The starting design is a 78-residue minibinder that sits against a largely helical surface of its target, a cyclin N-terminal domain-containing protein from Paramecium.

Target sequence: MKGGAAVQQIVVIDKIQILLNKIFAYSNLAESKGQGICPNIFIRQQDIIENLVILQRMGVNDEIFVMGLFLVDRLTAKNKFYLNRRNIYNLLMTAIILSLKMYDDNQIVQNIYPIIFETNREVLNKMEKKFLKLIQYQLYVKTEDFFNYRARLLKLKE

Starting binder: SIKEYQKAVAEAAKEAFGDDKDAQNAAFAESLMLGLDPEEEGFEEVLELYKEKGSSKSGSSDIDSEELQEIYEEYLKR

The predicted pose of the binder on its target:
């Protein structure tokens, strides 16, 4: 067969691409006057997608990506906090790390730290601690809620 | 790129907080989570607001949801 398991993993990342399209379009409308000043700082959607593919190849599965997205949505819902092109990467990666620590092997976390951040571990720990506090330590996701969210994610169309 | 953005924010946090490594790291982490642009004028205003709240006697690096929203809304109004 033509590698059906690998195709399934790509499907979640494709849906993340759709979400990024919406986030970047919304951010561009809000920031249109300043976008051309610092092209070196411009974060492309593809840069984020490429890092997710690397994490997938290192063993982060689709369920962890979905859980990461769920937790980011929880954070923004609890804080009336809007995603933008500059914060989505760091928020999603922090949520993925927390998901790995809770539902998977911390060995994978140690392997991905140098890939996702080129900064010291103390900054990463502060981001994780702040993320936890912003979601009031509500890391548990009820099985029914997880699968309903996953189903809605997989039905996304642009 | 992502790496260039993270570096720019780190440099801005280092400039704002100098030798206070804990404050520098906290500001760096908060800026990444808010998605601040260190090249925009409002960046320094958000750091000043964070610095003011962080130096209080209740002074943990913890910002509750109302403070975070206040900081974020102030940034967006620019």
């Amino acid at each position: 067969m033509k590698g059906g398991a690998a195709v399934q993993q790509i499907v979640v990342i494709d849906k993340i691409q759709i979400l990024l399209n919406k986030i970047f379009a919304y951010s561009n409308l809000a920031e249109s006057k300043g976008q051309g000043i610092c092209p070196n700082i411009f974060i492309r959607q593809q840069d984020i997608i490429e890092n997710l593919v690397i994490l997938q190849r290192m063993g982060v599965n689709d369920e962890i990506f979905v859980m990461g997205l769920f937790l980011v949505d929880r954070l923004t819902a609890k804080n009336k906090f809007y995603l933008n092109r500059r914060n989505i990467y760091n928020l999603l990666m922090t949520a993925i790390i927390l998901s790995l620590k809770m539902y998977d092997d911390n060995q994978i976390v140690q392997n991905i730290y140098p890939i996702i951040f080129e900064t010291n571990r103390e900054v990463l720990n502060k981001m994780e601690k702040k993320f936890l506090k912003l979601i009031q330590y509500q890391l548990y996701v009820k099985t029914e809620d997880f699968f309903n969210y996953r189903a809605r994610l997989l039905k996304l169309k642009e | 790129s992502i790496k260039e953005y993270q570096k720019a924010v780190a440099e801005a946090a280092k400039e704002a907080f100098g030798d206070d490594k804990d404050a520098q790291n906290a500001a760096f982490a908060e800026s990444l989570m808010l998605g601040l642009d260190p090249e925009e004028e409002g960046f320094e205003e958000v750091l000043e607001l964070y610095k003011e709240k962080g130096s209080s006697k209740s002074g943990s690096s913890d910002i509750d949801s109302e403070e975070l929203q206040e900081i974020y809304e102030e940034y967006l109004k620019r």

The binder's first helix rests on target residues including Ile43, Tyr89 and Phe117. Its second helix lays Leu32 and Met33 against a hydrophobic patch around target Met127, bordered by target Lys126 and Lys130, and the following loop passes target Arg86. All structures and changes in binding described here are computed predictions, untested by experiment. Each mutant is made from and compared with the template, the best design so far.

## Mutant 1: positions 22 and 72

Changing Asp22 to Ser and Tyr72 to His weakens the modelled interaction. In the template, Asp22 forms a salt bridge with target Lys126, despite lying near the like-charged target Glu122, and Tyr72 packs against target Phe81. Losing either contact could matter, but the mutant cannot be placed reliably on the target, so the cause remains open.

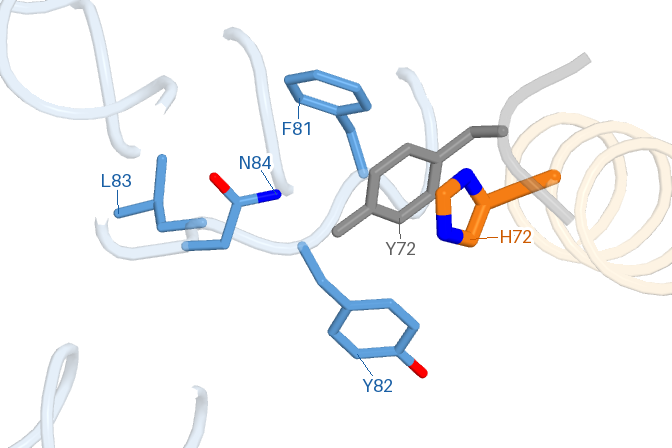
Tyr72 to His, overlaid on the template's pose near target Phe81 and Tyr82, with the old side chain gray, the new one orange and target residues blue. In every panel, a dashed line is a polar contact in that particular model; only those that persist from model to model count as bonds in the text.

## Mutant 2: position 32

With Leu32 to Met, the modelled interaction gets weaker. Methionine keeps leucine's contacts with target Asn90 and Met127, adding a backbone hydrogen bond to the former and packing against target Phe117. However, binder Met33 loses touch with target Lys130. The branched, less flexible leucine may fit this patch better.

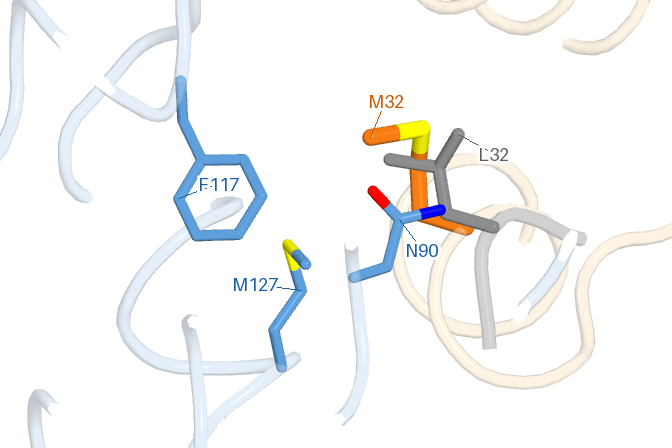
Leu32 to Met among target Asn90, Phe117 and Met127.

## Mutant 3: positions 35 and 36

Gly35 to Asp and Leu36 to His together make the modelled interaction much weaker. The template's Gly35 hydrogen-bonds through its backbone to target Arg86, which Leu36 only grazes. No dependable pose emerges for the mutant. Glycine allows backbone angles that other residues resist, and this loop may need them.

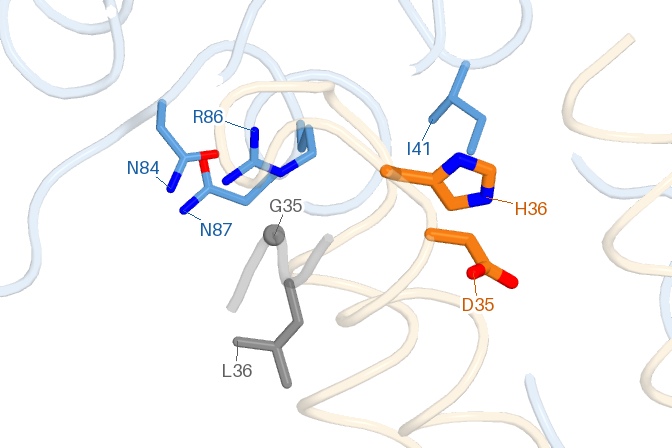
Gly35 to Asp and Leu36 to His, overlaid on the template's pose near target Asn84, Arg86 and Asn87.

## Mutant 4: position 25

Asn25 to Asp leaves the modelled interaction about the same, and the template stands. Packing against target Val123 and Lys126 persists, but the hydrogen bond to target Glu122 disappears, as expected when an amide donor becomes a carboxylate. A new salt bridge between binder Asp37 and target Arg86 may compensate.

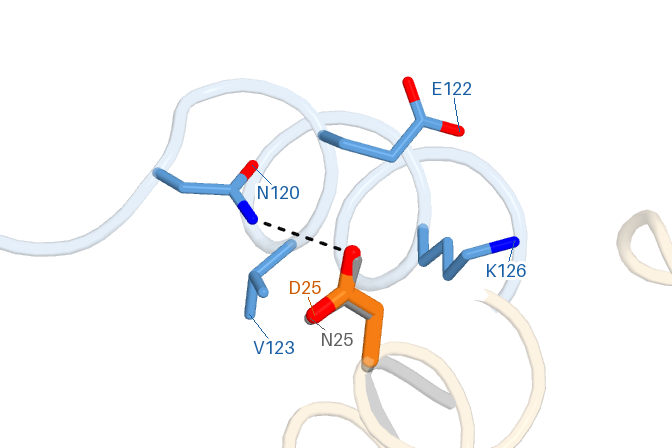
Asn25 to Asp beside target Glu122, Val123 and Lys126.

## Mutant 5: positions 5 and 29

When Tyr5 to Phe is combined with Ala29 to Met, the modelled interaction weakens sharply. Tyr5 ordinarily lies against target Ile41, Ile43 and Arg86, and Ala29 against target Lys126 and Met127. Methionine may crowd a space suited to alanine, or the tyrosine hydroxyl may be missed. The mutant's placement is too uncertain to tell.

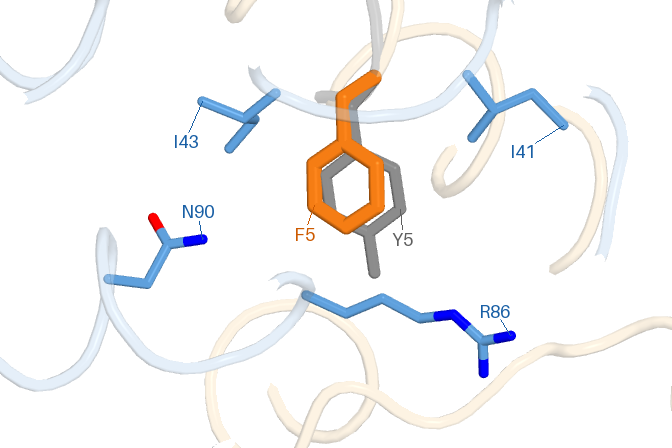
Tyr5 to Phe near target Ile41, Ile43 and Arg86.

## Mutant 6: positions 69 and 72

Gln69 to Glu with Tyr72 to Ile makes no clear difference to the modelled interaction, so neither is kept. Gln69 brushes target Asn79 and Tyr72 meets target Phe81, whereas their replacements make no lasting contact. The aromatic pairing therefore seems dispensable, which shifts suspicion in mutant 1 toward position 22.

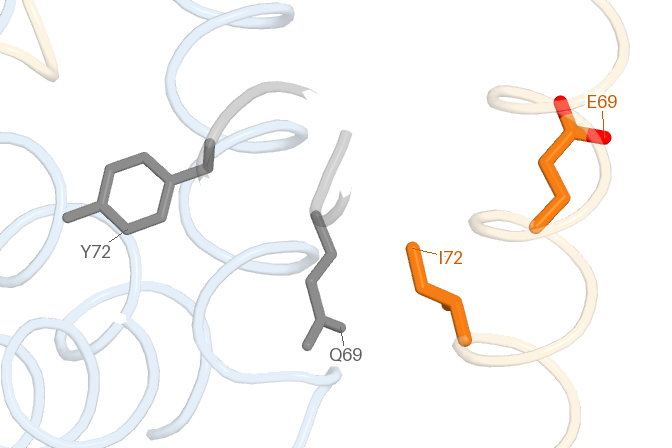
Tyr72 to Ile and Gln69 to Glu, with the template overlaid on the mutant's pose and no target residue near enough to draw.

## Mutant 7: positions 35 and 69

Pairing Gly35 to His with Gln69 to Glu gives a far weaker modelled interaction and no trustworthy pose. Because Glu69 is tolerated in mutant 6, histidine is the likelier cause. As in mutant 3, a side chain at position 35 may disturb the backbone hydrogen bond to target Arg86.

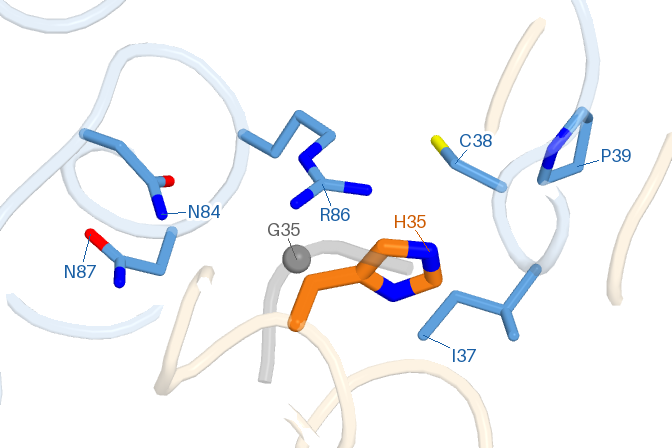
Gly35 to His near target Cys38, Asn84 and Arg86.

## Mutant 8: positions 2 and 26

Ile2 to Val and Ala26 to Gln strengthen the modelled interaction, and this mutant becomes the template. The shorter valine still touches target Tyr89 but gives up target Asp47 and Ile48. Glutamine retains alanine's packing against target Lys126 and adds a hydrogen bond, its amide being a natural partner for lysine. Binder Asp62 also gains a salt bridge with target Lys130. This mutant alone cannot separate the two substitutions.

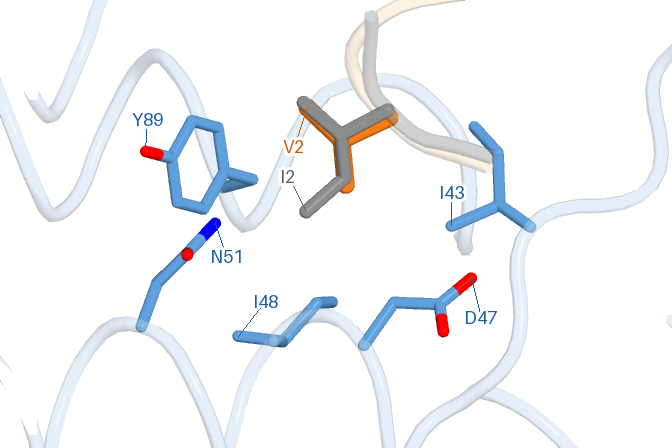
Ile2 to Val beside target Asp47, Ile48 and Tyr89.

## Mutant 9: positions 1 and 22

After Ser1 to Ile and Asp22 to Tyr, the modelled interaction is much weaker, and the binder's position is uncertain. Ser1 in the template makes a backbone-to-backbone hydrogen bond with target Phe42, which isoleucine could in principle preserve. Tyrosine, however, cannot replace the salt bridge from Asp22 to target Lys126. Together with mutant 1, this suggests that the charge matters, although it is not tested alone.

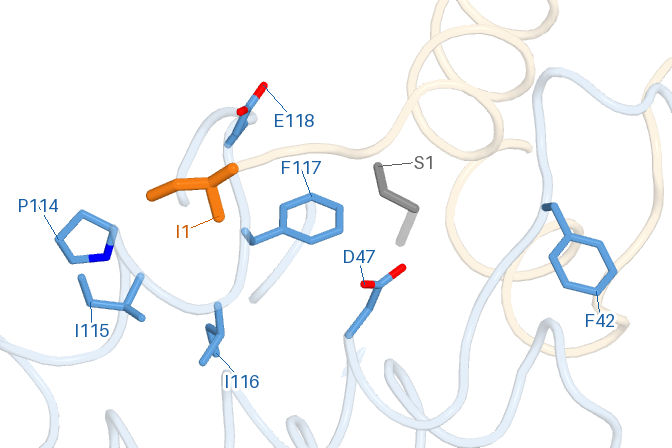
Ser1 to Ile, overlaid on the template's pose near target Phe42, Ile115 and Glu118.

## Mutant 10: position 2

Reverting Val2 to Ile leaves the modelled interaction essentially unchanged, so valine stays. Contacts with target Asp47 and Ile48 return, while binder Gln26 loses its hydrogen bond to target Lys126. Since either residue serves at position 2, Gln26 probably accounts for the gain in mutant 8, though apparently not through that hydrogen bond alone.

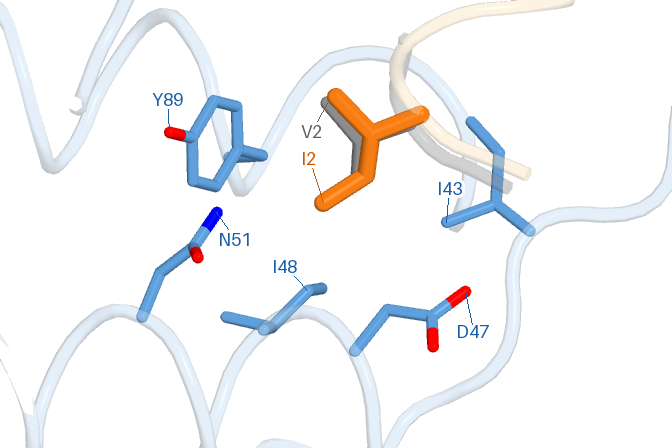
Val2 to Ile beside target Asp47, Ile48 and Tyr89.

## Mutant 11: positions 37 and 40

Asp37 to Tyr and Glu40 to Tyr greatly weaken the modelled interaction. Tyr37 keeps aspartate's contact with target Arg86 and adds target Ile41. Where Glu40 only skims target Gln35, Tyr40 packs against target Ile37 and hydrogen-bonds to its backbone. Binder Tyr72 also gains a hydrogen bond to target Asn84.

The second helix, however, loses contacts: Leu32 leaves target Phe117, and Met33 and Leu34 lose backbone hydrogen bonds to target Asn87 and Asn84, respectively. Gains at the edge seem a poor exchange for losses at the center.

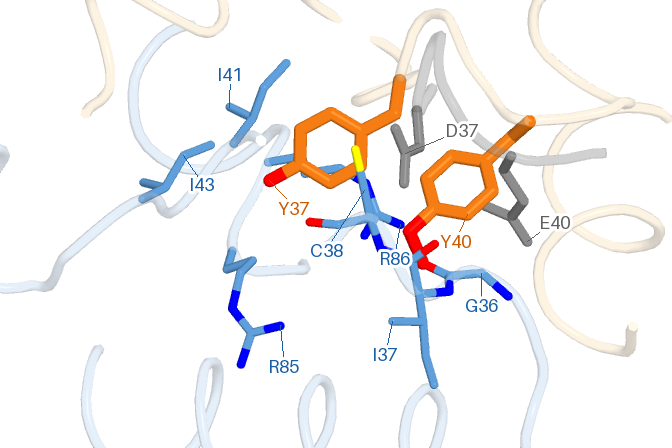
Asp37 to Tyr and Glu40 to Tyr near target Ile37, Ile41 and Arg86.

## Mutant 12: positions 28 and 76

With Phe28 to Leu and Leu76 to Tyr, the modelled interaction holds roughly steady, and the template is retained. Phe28 touches target Phe117, Thr119 and Val123, but leucine reaches only the valine. Tyr76 loses the contact Leu76 makes with target Tyr82. Neither loss appears costly.

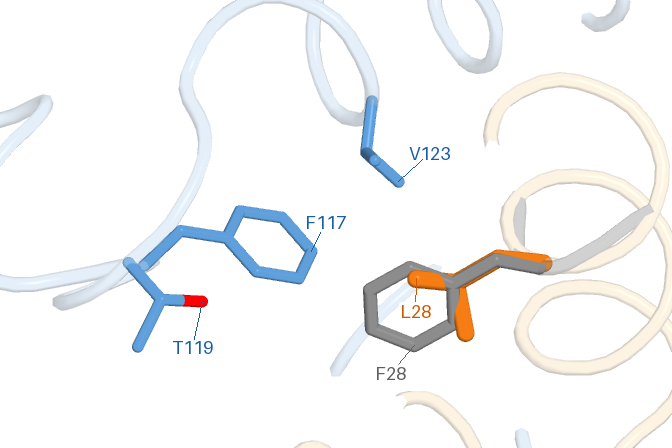
Phe28 to Leu near target Phe117, Thr119 and Val123.

## Mutant 13: position 28

Phe28 to Glu makes the modelled interaction stronger and enters the template. Like leucine, glutamate keeps only the contact with target Val123, and binder Asn25 loses its hydrogen bond to target Glu122. The contacts do not explain the gain. Longer-range attraction to the target's lysines is one possibility, since uncharged leucine brings no evident benefit.

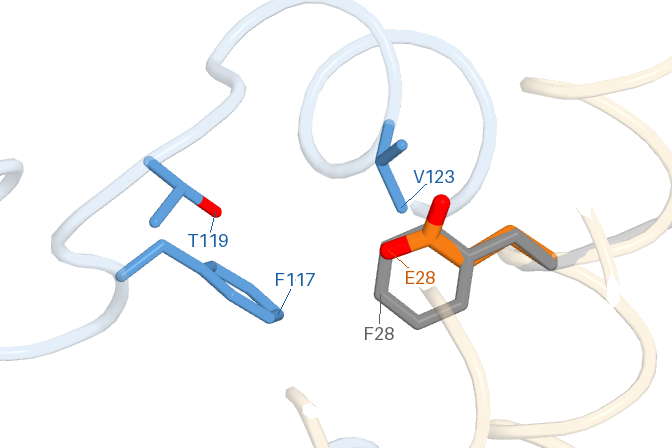
Phe28 to Glu near target Phe117, Thr119 and Val123.

## Mutant 14: positions 25 and 30

Asn25 to Thr together with Glu30 to Tyr yields a stronger modelled interaction, and both are carried forward. Threonine stays against target Val123 and Lys126, trading a hydrogen bond to target Asn120 for packing against target Glu122. Tyrosine gives up glutamate's salt bridge with target Lys130 but lies against both that residue and target Lys126. Binder Ala29 loses contact with target Met127. An aromatic ring can suit the hydrocarbon stems of lysines, although either substitution could supply the gain.

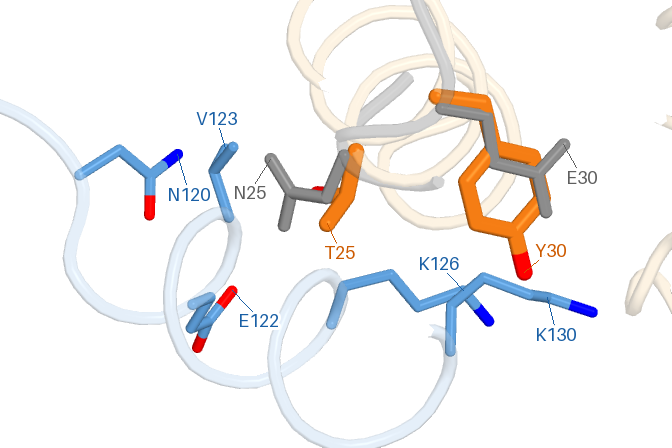
Asn25 to Thr and Glu30 to Tyr along target Glu122, Val123, Lys126 and Lys130.

## Mutant 15: positions 4 and 32

Glu4 to Tyr and Leu32 to Asn leave the modelled interaction far weaker, with no reliable pose. Glu4 scarcely reaches target Asn40 and Ile41, whereas Leu32 nestles among target Asn90, Phe117 and Met127. A polar amide in that largely hydrophobic site is the more plausible cause, consistent with the sensitivity seen in mutant 2.

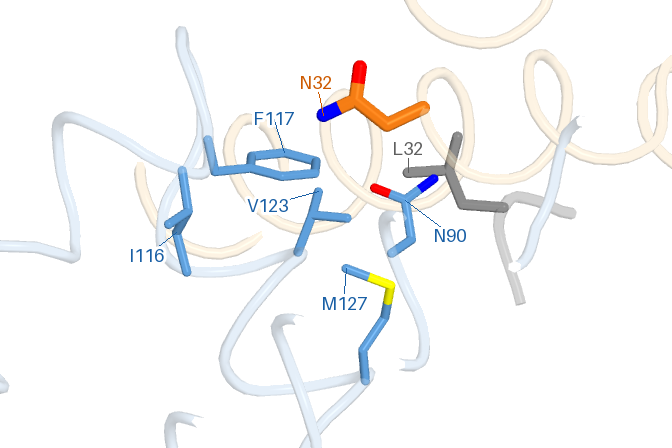
Leu32 to Asn, overlaid on the template's pose among target Asn90, Phe117 and Met127.

## Mutant 16: positions 30 and 36

Changing Tyr30 to Trp and Leu36 to Gln weakens the modelled interaction severely. Tryptophan keeps target Lys130 but exchanges target Lys126 for Leu134, and Gln36 loses leucine's faint contact with target Arg86. The binder shifts: its Gln26 and Ala29 now meet target Lys130, and its Tyr75 reaches target Met102. Meanwhile, binder Ile63 and Leu68 leave target Lys130, and binder Asp62 loses a salt bridge with target Lys133. The larger ring may drive this rearrangement, though position 36 also changes in mutant 3 and could contribute.

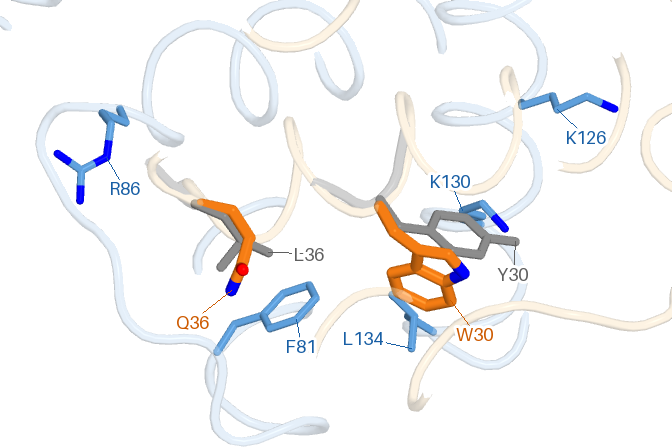
Tyr30 to Trp and Leu36 to Gln with target Arg86, Lys126, Lys130 and Leu134.

## What the target wants from a binder

The best design is mutant 14, whose modelled interaction is much stronger than that of the starting design. It carries Ile2 to Val, Asn25 to Thr, Ala26 to Gln, Phe28 to Glu and Glu30 to Tyr.

Final binder: SVKEYQKAVAEAAKEAFGDDKDAQTQAEAYSLMLGLDPEEEGFEEVLELYKEKGSSKSGSSDIDSEELQEIYEEYLKR

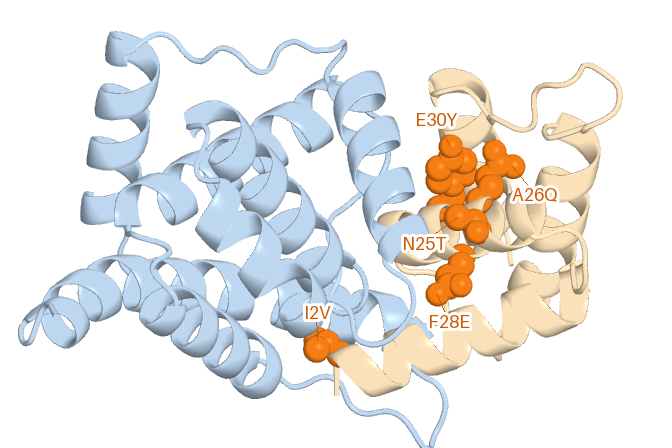
The whole final complex, with the target pale blue, the binder pale orange and side chains that differ from the start shown as orange spheres.

The predictions favor a hydrophobic center on the binder's second helix: Leu32 against target Phe117 and Met127, Met33 reaching target Leu91 and Phe131, and Leu34 against target Phe81. Backbone hydrogen bonds from binder positions 33 to 35 secure this region to target Asn84, Arg86 and Asn87, and glycine appears to be needed at 35.

Around target Lys126 and Lys130, the favored side chains are acidic at binder positions 22 and 62, an amide at 26, and threonine at 25 paired with tyrosine at 30. Position 28 does better with glutamate than with a hydrophobic residue. On the first helix, Tyr5 and Gln6 retain their places against target Arg86 and Asn90, and position 2 accepts valine or isoleucine.

The predictions argue against replacing binder Leu32 or Gly35. On the less certain evidence of paired substitutions, they also discourage removing the charge at 22, enlarging Ala29 or Tyr30, making Leu36 polar, and placing tyrosines at 37 and 40. Extra contacts are not favored when they come at the expense of those made by the second helix.